Fitting a nanobody to the peptide chaperone PqqD

How does a binder grip a surface where oily side chains, acidic groups and stretches of backbone lie side by side? That is the problem posed by this patch of helices and loops on PqqD, the pyrroloquinoline quinone biosynthesis peptide chaperone from a Gemmatimonadota bacterium. Covering nonpolar surface pays, but polar groups that lose their water need new partners.

The target sequence: MVPARCGRTRASSGVGSVNRPGPAVVPRIAPKARLQRDEVRDREVLLYPEGLVALNETGSAILNLCDGTRSVAEIVQALKQRYGAEGIEGDVTAFLDGLAAKGLVTYAPPAPPSYPPTPSAPPR

The starting nanobody, 114 residues long: QVQLVESGGGLVQAGGSLRLSCAASGSISRPFLMGWYRQAPGKQRELVAAINFGGSAKYADSVKGRFTLSRDNAKNTVYLQMNSLKPEDTAVYYCNVDSLRDYWGQGTQVTVSS

Backbone model:
């Protein structure tokens, strides 16, 4: 007996994580933005054409992990190992969502496991 | 609202010790880093020591072996034990809390007389 998983029943297989960030989505600094060391303050900034976002140590640590290779869950785990903090997932997602609202961070769905790309997948 | 209460500064002779404390109050989610910066007259503010939530600390080279930073997560408080103080340690010491936003204390004066 193989009951349908709740995620599948909601058509989540076709819509999974697209409308909001979840722990499996992969954040990436948007192409118009980049991290830059501010030599005067010895701190990083997230620089973009209209301005900058000043970063403290933990904001910098989050964004240095946002290179398109780590899910939010993996970023949270790395921060727990570095800082010893627990219960930080909400803080991390709120930080990334704030940047995404400014177009400075984008989210991608999780990569499929170890299969080659599927360029001929039918349109959905 | 977040407030940082610093204490323990003062005047001490060279070779002496002081213990600074900084208690964070108010609605702070778990601070990722807490620590101390200092600023001497005519100089830029510099990091002295910072400690993560798990208790791992890093120190400026000028204070390694003399200063020890510890934190009490239950009280959201950090302590800076300052031993073998030198006149060049004279500065205003500022508590910093890094919780995805920077919070700063008002500063406490440490003066080391020769």

All structures here are computer models, and all effects on binding are predicted from them rather than measured. Numbering runs sequentially along each chain, without an antibody scheme. Each step makes swaps in the nanobody's binding loops (CDR1, CDR2 and CDR3) and is compared with the parent, the best design so far. The first parent is the starting nanobody, which has no reliable modelled position on the target.

Problem: What does L33→F/L100→N, in CDR1 and CDR3, do for the starting design?

Solution: The pair is predicted to be tolerated, with no real change in binding. F33 rests against target E57, T58 and Y83, and N100 against target D91. These contacts bring no evident advantage, and the parent stays.

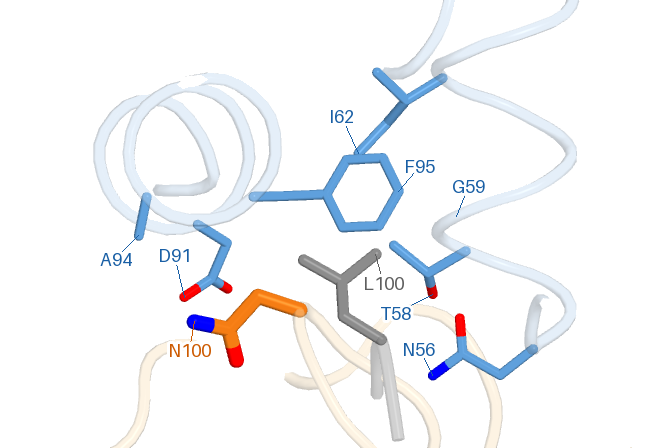
L100→N near target T58, I62, D91 and F95, with the old side chain in gray, the new one in orange and target residues in blue. In every panel, a dashed line is a polar contact in that particular model; the description keeps to bonds found in a majority of the models.

Problem: What happens with S29→N/R30→S in CDR1?

Solution: Predicted binding is stronger. The nanobody now has a defined position, with S30 hydrogen-bonded to the backbone of target E86 and N29 grazing target D91. A short hydroxyl side chain may nestle against this target loop more easily than a long arginine, though the swaps share the credit. This becomes the parent.

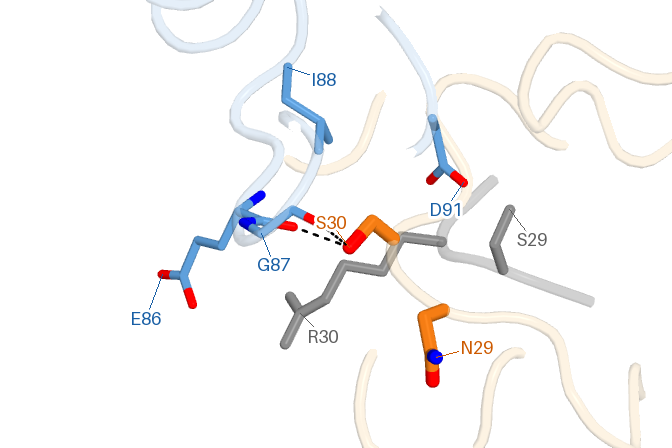
S29→N/R30→S beside target E86, G87, I88 and D91.

Problem: How does I28→V/L100→F, in CDR1 and CDR3, compare?

Solution: It is predicted to impair binding. Neither residue at 28 makes lasting contact. L100 lies against target T58, I62, D91 and V92, while F100 trades V92 for F95 and adds a hydrogen bond from its backbone to T58. Binder D98 gains a bond to the backbone of target E57, but binder F32 loses target T58, Y83 and A85, which may outweigh the gains. Both swaps are dropped.

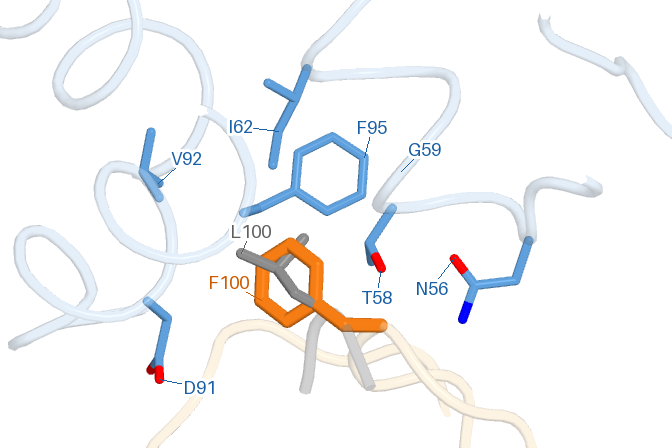
L100→F among target T58, I62, D91, V92 and F95.

Problem: What comes of F53→A/L100→K, in CDR2 and CDR3?

Solution: The pair is predicted to be very damaging, and the model can no longer place the nanobody reliably. In the parent, F53 covers target G84 and A85 and forms a backbone-to-backbone hydrogen bond with target Y83. Alanine removes that ring, while lysine brings charge to L100's largely oily surroundings. Either could be responsible, and neither is kept.

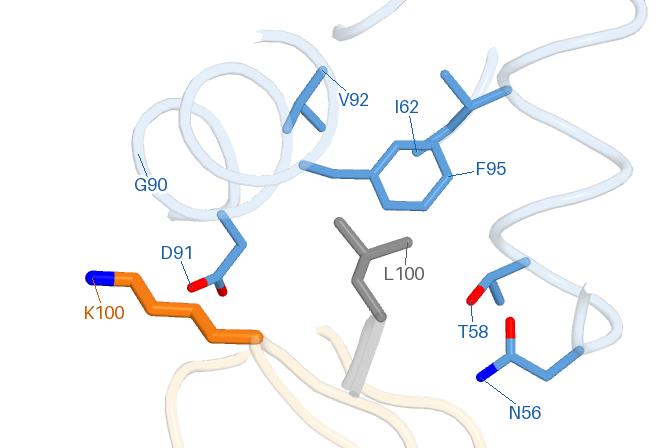
L100→K laid onto the parent's pose, near target T58, I62, D91 and V92.

Problem: What about S30→A/G54→F/L100→R, one swap in each loop?

Solution: Predicted binding is far weaker, with no dependable pose. Alanine lacks the hydroxyl for S30's bond to target E86. Phenylalanine adds bulk where G54 skims target Y83 and G84, and arginine puts charge near target I62 and V92. The blame cannot be divided, and the parent stands.

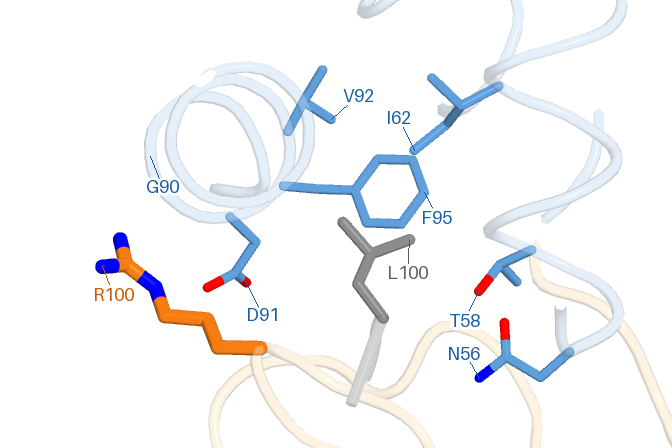
L100→R laid onto the parent's pose, near target T58, I62, D91 and V92.

Problem: How does the parent respond to S30→K/F53→V, in CDR1 and CDR2?

Solution: The swaps are predicted to impair binding. V53 keeps the backbone bond to target Y83 and the contacts with G84 and A85. K30, however, gives up serine's bond to target E86 and finds no stable partner, and binder F32 loses target Y83. These CDR1 losses are the likelier cause, and the variant is set aside.

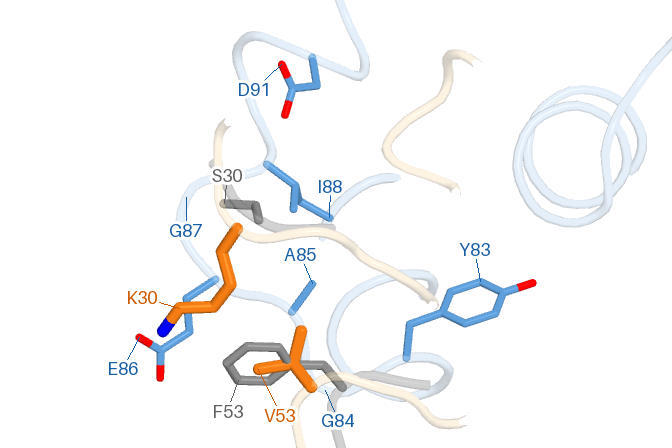
S30→K/F53→V along the target stretch from Y83 to I88.

Problem: What is the effect of F53→P/G54→D/L100→K, in CDR2 and CDR3?

Solution: Predicted binding falls sharply, and the pose becomes uncertain. Proline has no amide hydrogen and restricts the backbone, which could upset F53's pairing with target Y83. Aspartate adds charge where glycine skirts target G84, and lysine again replaces the nonpolar L100. Nothing is carried forward.

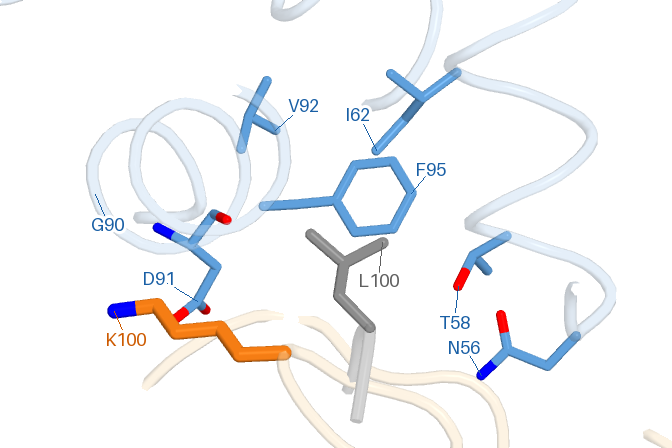
L100→K superimposed on the parent's pose, with target T58, I62, V92 and F95.

Problem: Where does S30→I/S99→F/D102→N, in CDR1 and CDR3, lead?

Solution: It is predicted to be severely damaging, leaving no trustworthy placement. Isoleucine cannot reproduce serine's side-chain bond to target E86. Phenylalanine needs far more room than S99, which brushes target D91, and asparagine removes the charge from D102, a hydrogen-bond partner of target N56. Any of these might matter, and the parent is unchanged.

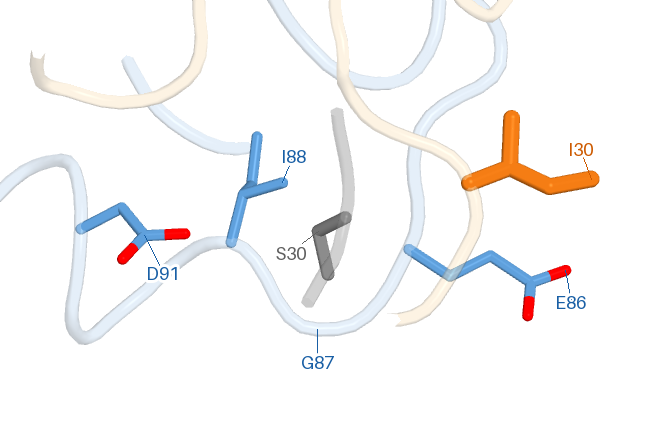
S30→I laid onto the parent's pose, near target E86, G87, I88 and D91.

Problem: How does F53→Y/L100→F/R101→I, in CDR2 and CDR3, fare?

Solution: The set is predicted to improve binding. Y53 keeps F53's contacts. F100 retains leucine's partners, reaches target L79 and F95, and bonds through its backbone to target T58. I101 lightly touches target N56, as arginine does, and also F95. Binder D98 gains a bond to the backbone of target E57, while binder N52 loses its bond to the backbone of target R82 and binder K58 its salt bridge with E57.

Fuller coverage of the nonpolar patch plausibly outweighs those losses. Since L100→F is predicted to impair binding alongside I28→V, its company evidently matters. All three swaps enter the parent.

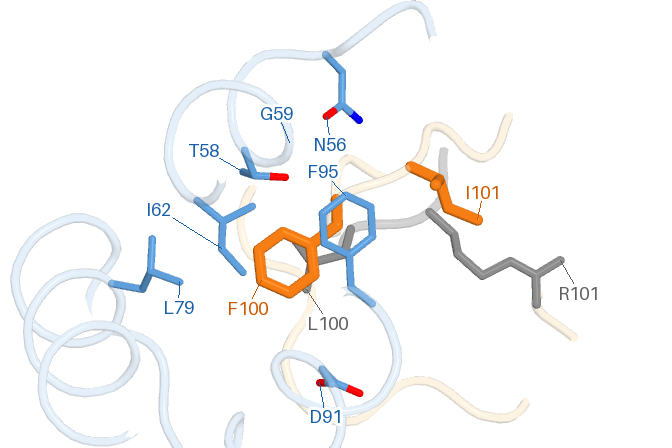
L100→F/R101→I near target N56, T58, I62, L79 and F95.

Problem: What follows from F32→L/L33→F, which exchanges two neighbors in CDR1?

Solution: Predicted binding is much stronger. Both new residues lie against target T58 and Y83, although position 32 gives up target L79, A85 and I88, and position 33 gives up E57. In CDR2, N52 and Y53 let go of target Y83, and Y53 also leaves G84.

The gains appear earlier in CDR1. N29 settles against target D91 and bonds to it through its own backbone, while S30 adds a bond to the backbone of target G87. Moving the ring along by one position may let the loop seat better. L33→F brings no predicted gain in the first step, so it cannot be credited alone. This is the new parent.

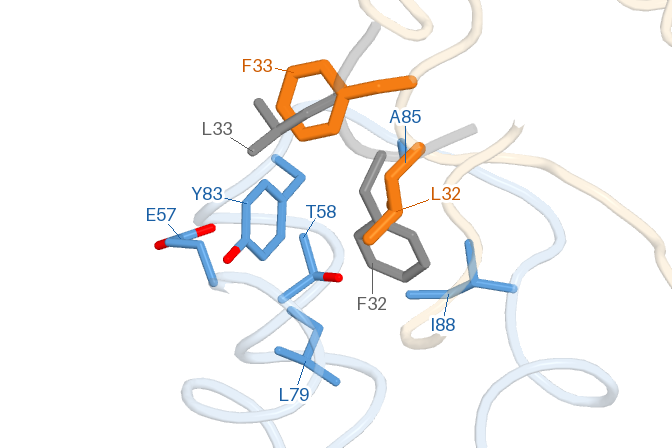
F32→L/L33→F beside target T58, L79, Y83, A85 and I88.

Problem: What does S27→R/Y53→L do in CDR1 and CDR2?

Solution: It is predicted to impair binding greatly. S27 grazes target D91 and Y53 rests on target A85 and E86, but neither replacement holds a contact. The nanobody shifts, N29 loses its backbone bond and close fit to D91, and S30 loses its bond to E86. New contacts with target G87, E57 and N56 apparently do not compensate, so the parent stays.

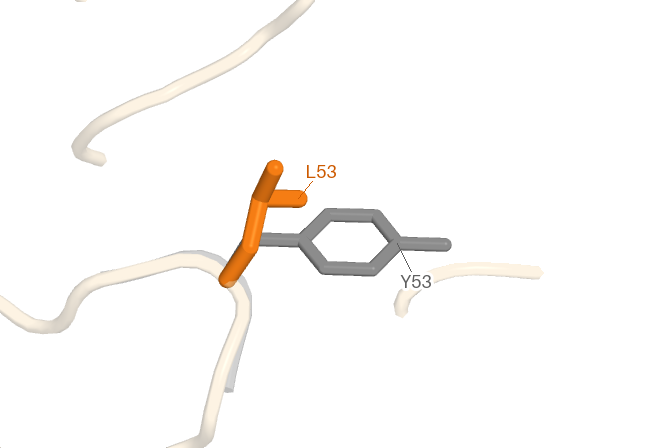
Y53→L with the old binder laid onto the new pose, where no target residue is close enough to draw.

Problem: How does S30→E/Y53→W/D98→K, spread over the three loops, turn out?

Solution: The combination is predicted to be highly damaging, and no convincing pose emerges. Glutamate brings negative charge to S30's spot near acidic target E86 and D91. Tryptophan enlarges the ring beside target A85, and lysine reverses the charge of D98, which hydrogen-bonds to target N56 and T58. Each is a plausible cause, and all are discarded.

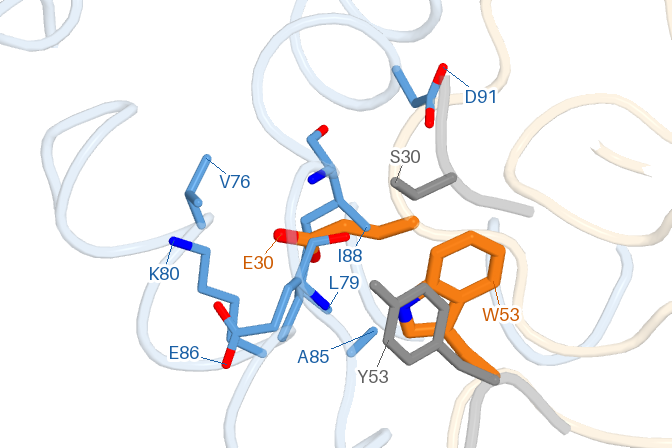
S30→E/Y53→W laid onto the parent's pose, near target L79, A85, E86, I88 and D91.

Problem: What happens when CDR1 takes I28→R/N29→S/S30→N?

Solution: Predicted binding is much weaker. R28 meets target G90, where isoleucine only brushes D91. S29 bonds to target D91 and the G87 backbone and touches I88, but lacks N29's backbone bond to D91. N30 merely skims G87 and I88, losing serine's hydrogen bonds, and binder F100 loses its bond to target T58. The order of these small polar residues seems to matter, and the parent keeps its own.

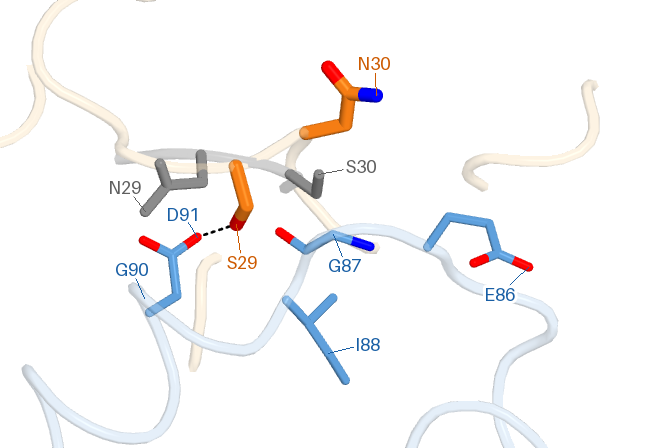
N29→S/S30→N beside target E86, G87, I88, G90 and D91.

Problem: What is the result of L32→Y/F33→T/F100→Y, in CDR1 and CDR3?

Solution: The swaps are predicted to be strongly damaging, with the nanobody's position left in doubt. L32 and F33 cover target T58 and Y83, and F100 reaches target I62, L79, V92 and F95. Each swap adds a hydroxyl to these nonpolar contacts, which may be costly to bury, and threonine also removes a ring. None is adopted.

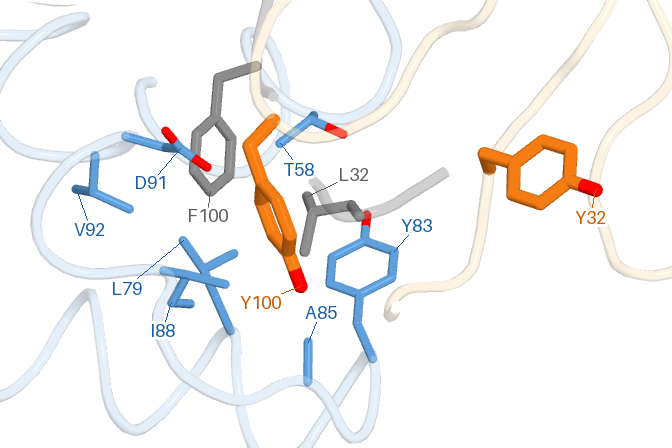
L32→Y/F100→Y near target T58, L79, Y83, I88 and V92.

Problem: How does I28→H/Y53→K, in CDR1 and CDR2, affect the interface?

Solution: Predicted binding drops a long way. H28 loses isoleucine's light touch on target D91. K53 only grazes target E86, G87 and I88, instead of resting on A85 and E86 as tyrosine does. Binder N29 loses its backbone bond to D91 and S30 its bond to E86, suggesting that the swaps unseat CDR1. The parent is retained.

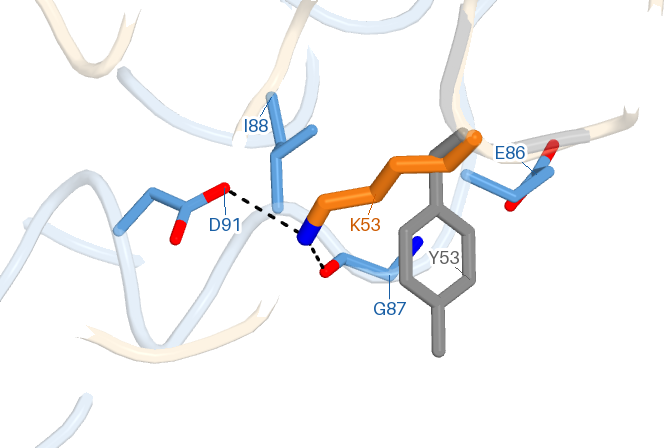
Y53→K with the old binder laid onto the new pose, near target E86, G87, I88 and D91.

Problem: What does D98→N/F100→M do in CDR3?

Solution: It is predicted to impair binding substantially. N98 still hydrogen-bonds to target N56 and T58, and even adds bonds to T58. M100 keeps target T58, I62, D91 and F95, but loses L79, V92 and the backbone bond to T58. Binder N29 and S30 loosen from target D91 and I88, while F33 and N52 pick up target E57 and Y83. A flexible chain may fill the patch less well than a ring, though the lost charge at 98 could also count. The parent stays.

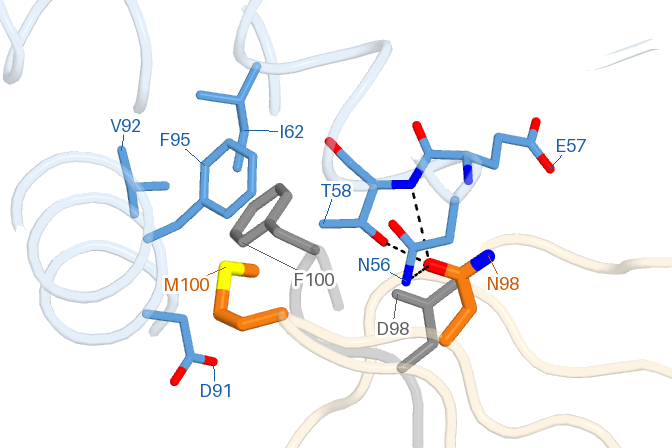
D98→N/F100→M among target N56, T58, I62, V92 and F95.

Problem: What about S30→R/D102→H, in CDR1 and CDR3?

Solution: Predicted binding is far weaker, and the model finds no settled placement. Arginine probably cannot fit where S30 tucks against target G87 and I88, and histidine may not reproduce D102's bond to target N56. Neither swap is kept.

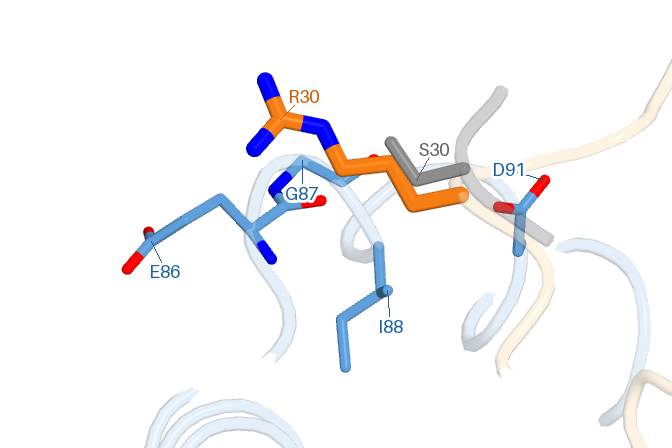
S30→R laid onto the parent's pose, near target E86, G87, I88 and D91.

The best design overall comes from the tenth step and carries S29→N/R30→S/F32→L/L33→F/F53→Y/L100→F/R101→I. Its predicted binding is far stronger than the start's, and its interface is modelled with confidence.

The final sequence: QVQLVESGGGLVQAGGSLRLSCAASGSINSPLFMGWYRQAPGKQRELVAAINYGGSAKYADSVKGRFTLSRDNAKNTVYLQMNSLKPEDTAVYYCNVDSFIDYWGQGTQVTVSS

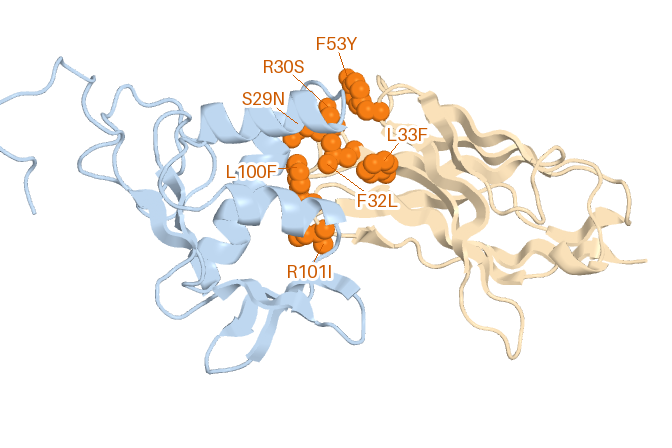
The final complex, with the target in pale blue, the binder in pale orange and side chains that differ from the start as orange spheres.

So what does this target want? The predictions favor a nonpolar center: binder F100 against target T58, I62, L79, V92 and F95, with I101 beside F95, and L32 and F33 over target T58 and Y83. Around it they favor short polar side chains. Binder N29, S30 and S99 hydrogen-bond to target D91, S30 also holds the backbone of E86 and G87, D98 bonds to N56 and T58, and D102 to N56. At binder position 53, a tyrosine or phenylalanine ring suits the target loop around A85.

The predictions disfavor replacing S30, putting lysine or arginine at 100, and adding hydroxyls to the nonpolar center. Positive charge aimed at this acidic surface brings no predicted gain in any combination tried. Because every step changes several residues, these preferences are inferences about residues working together, and they point to protecting the hydrogen bonds of CDR1 while filling the oily patch with CDR3.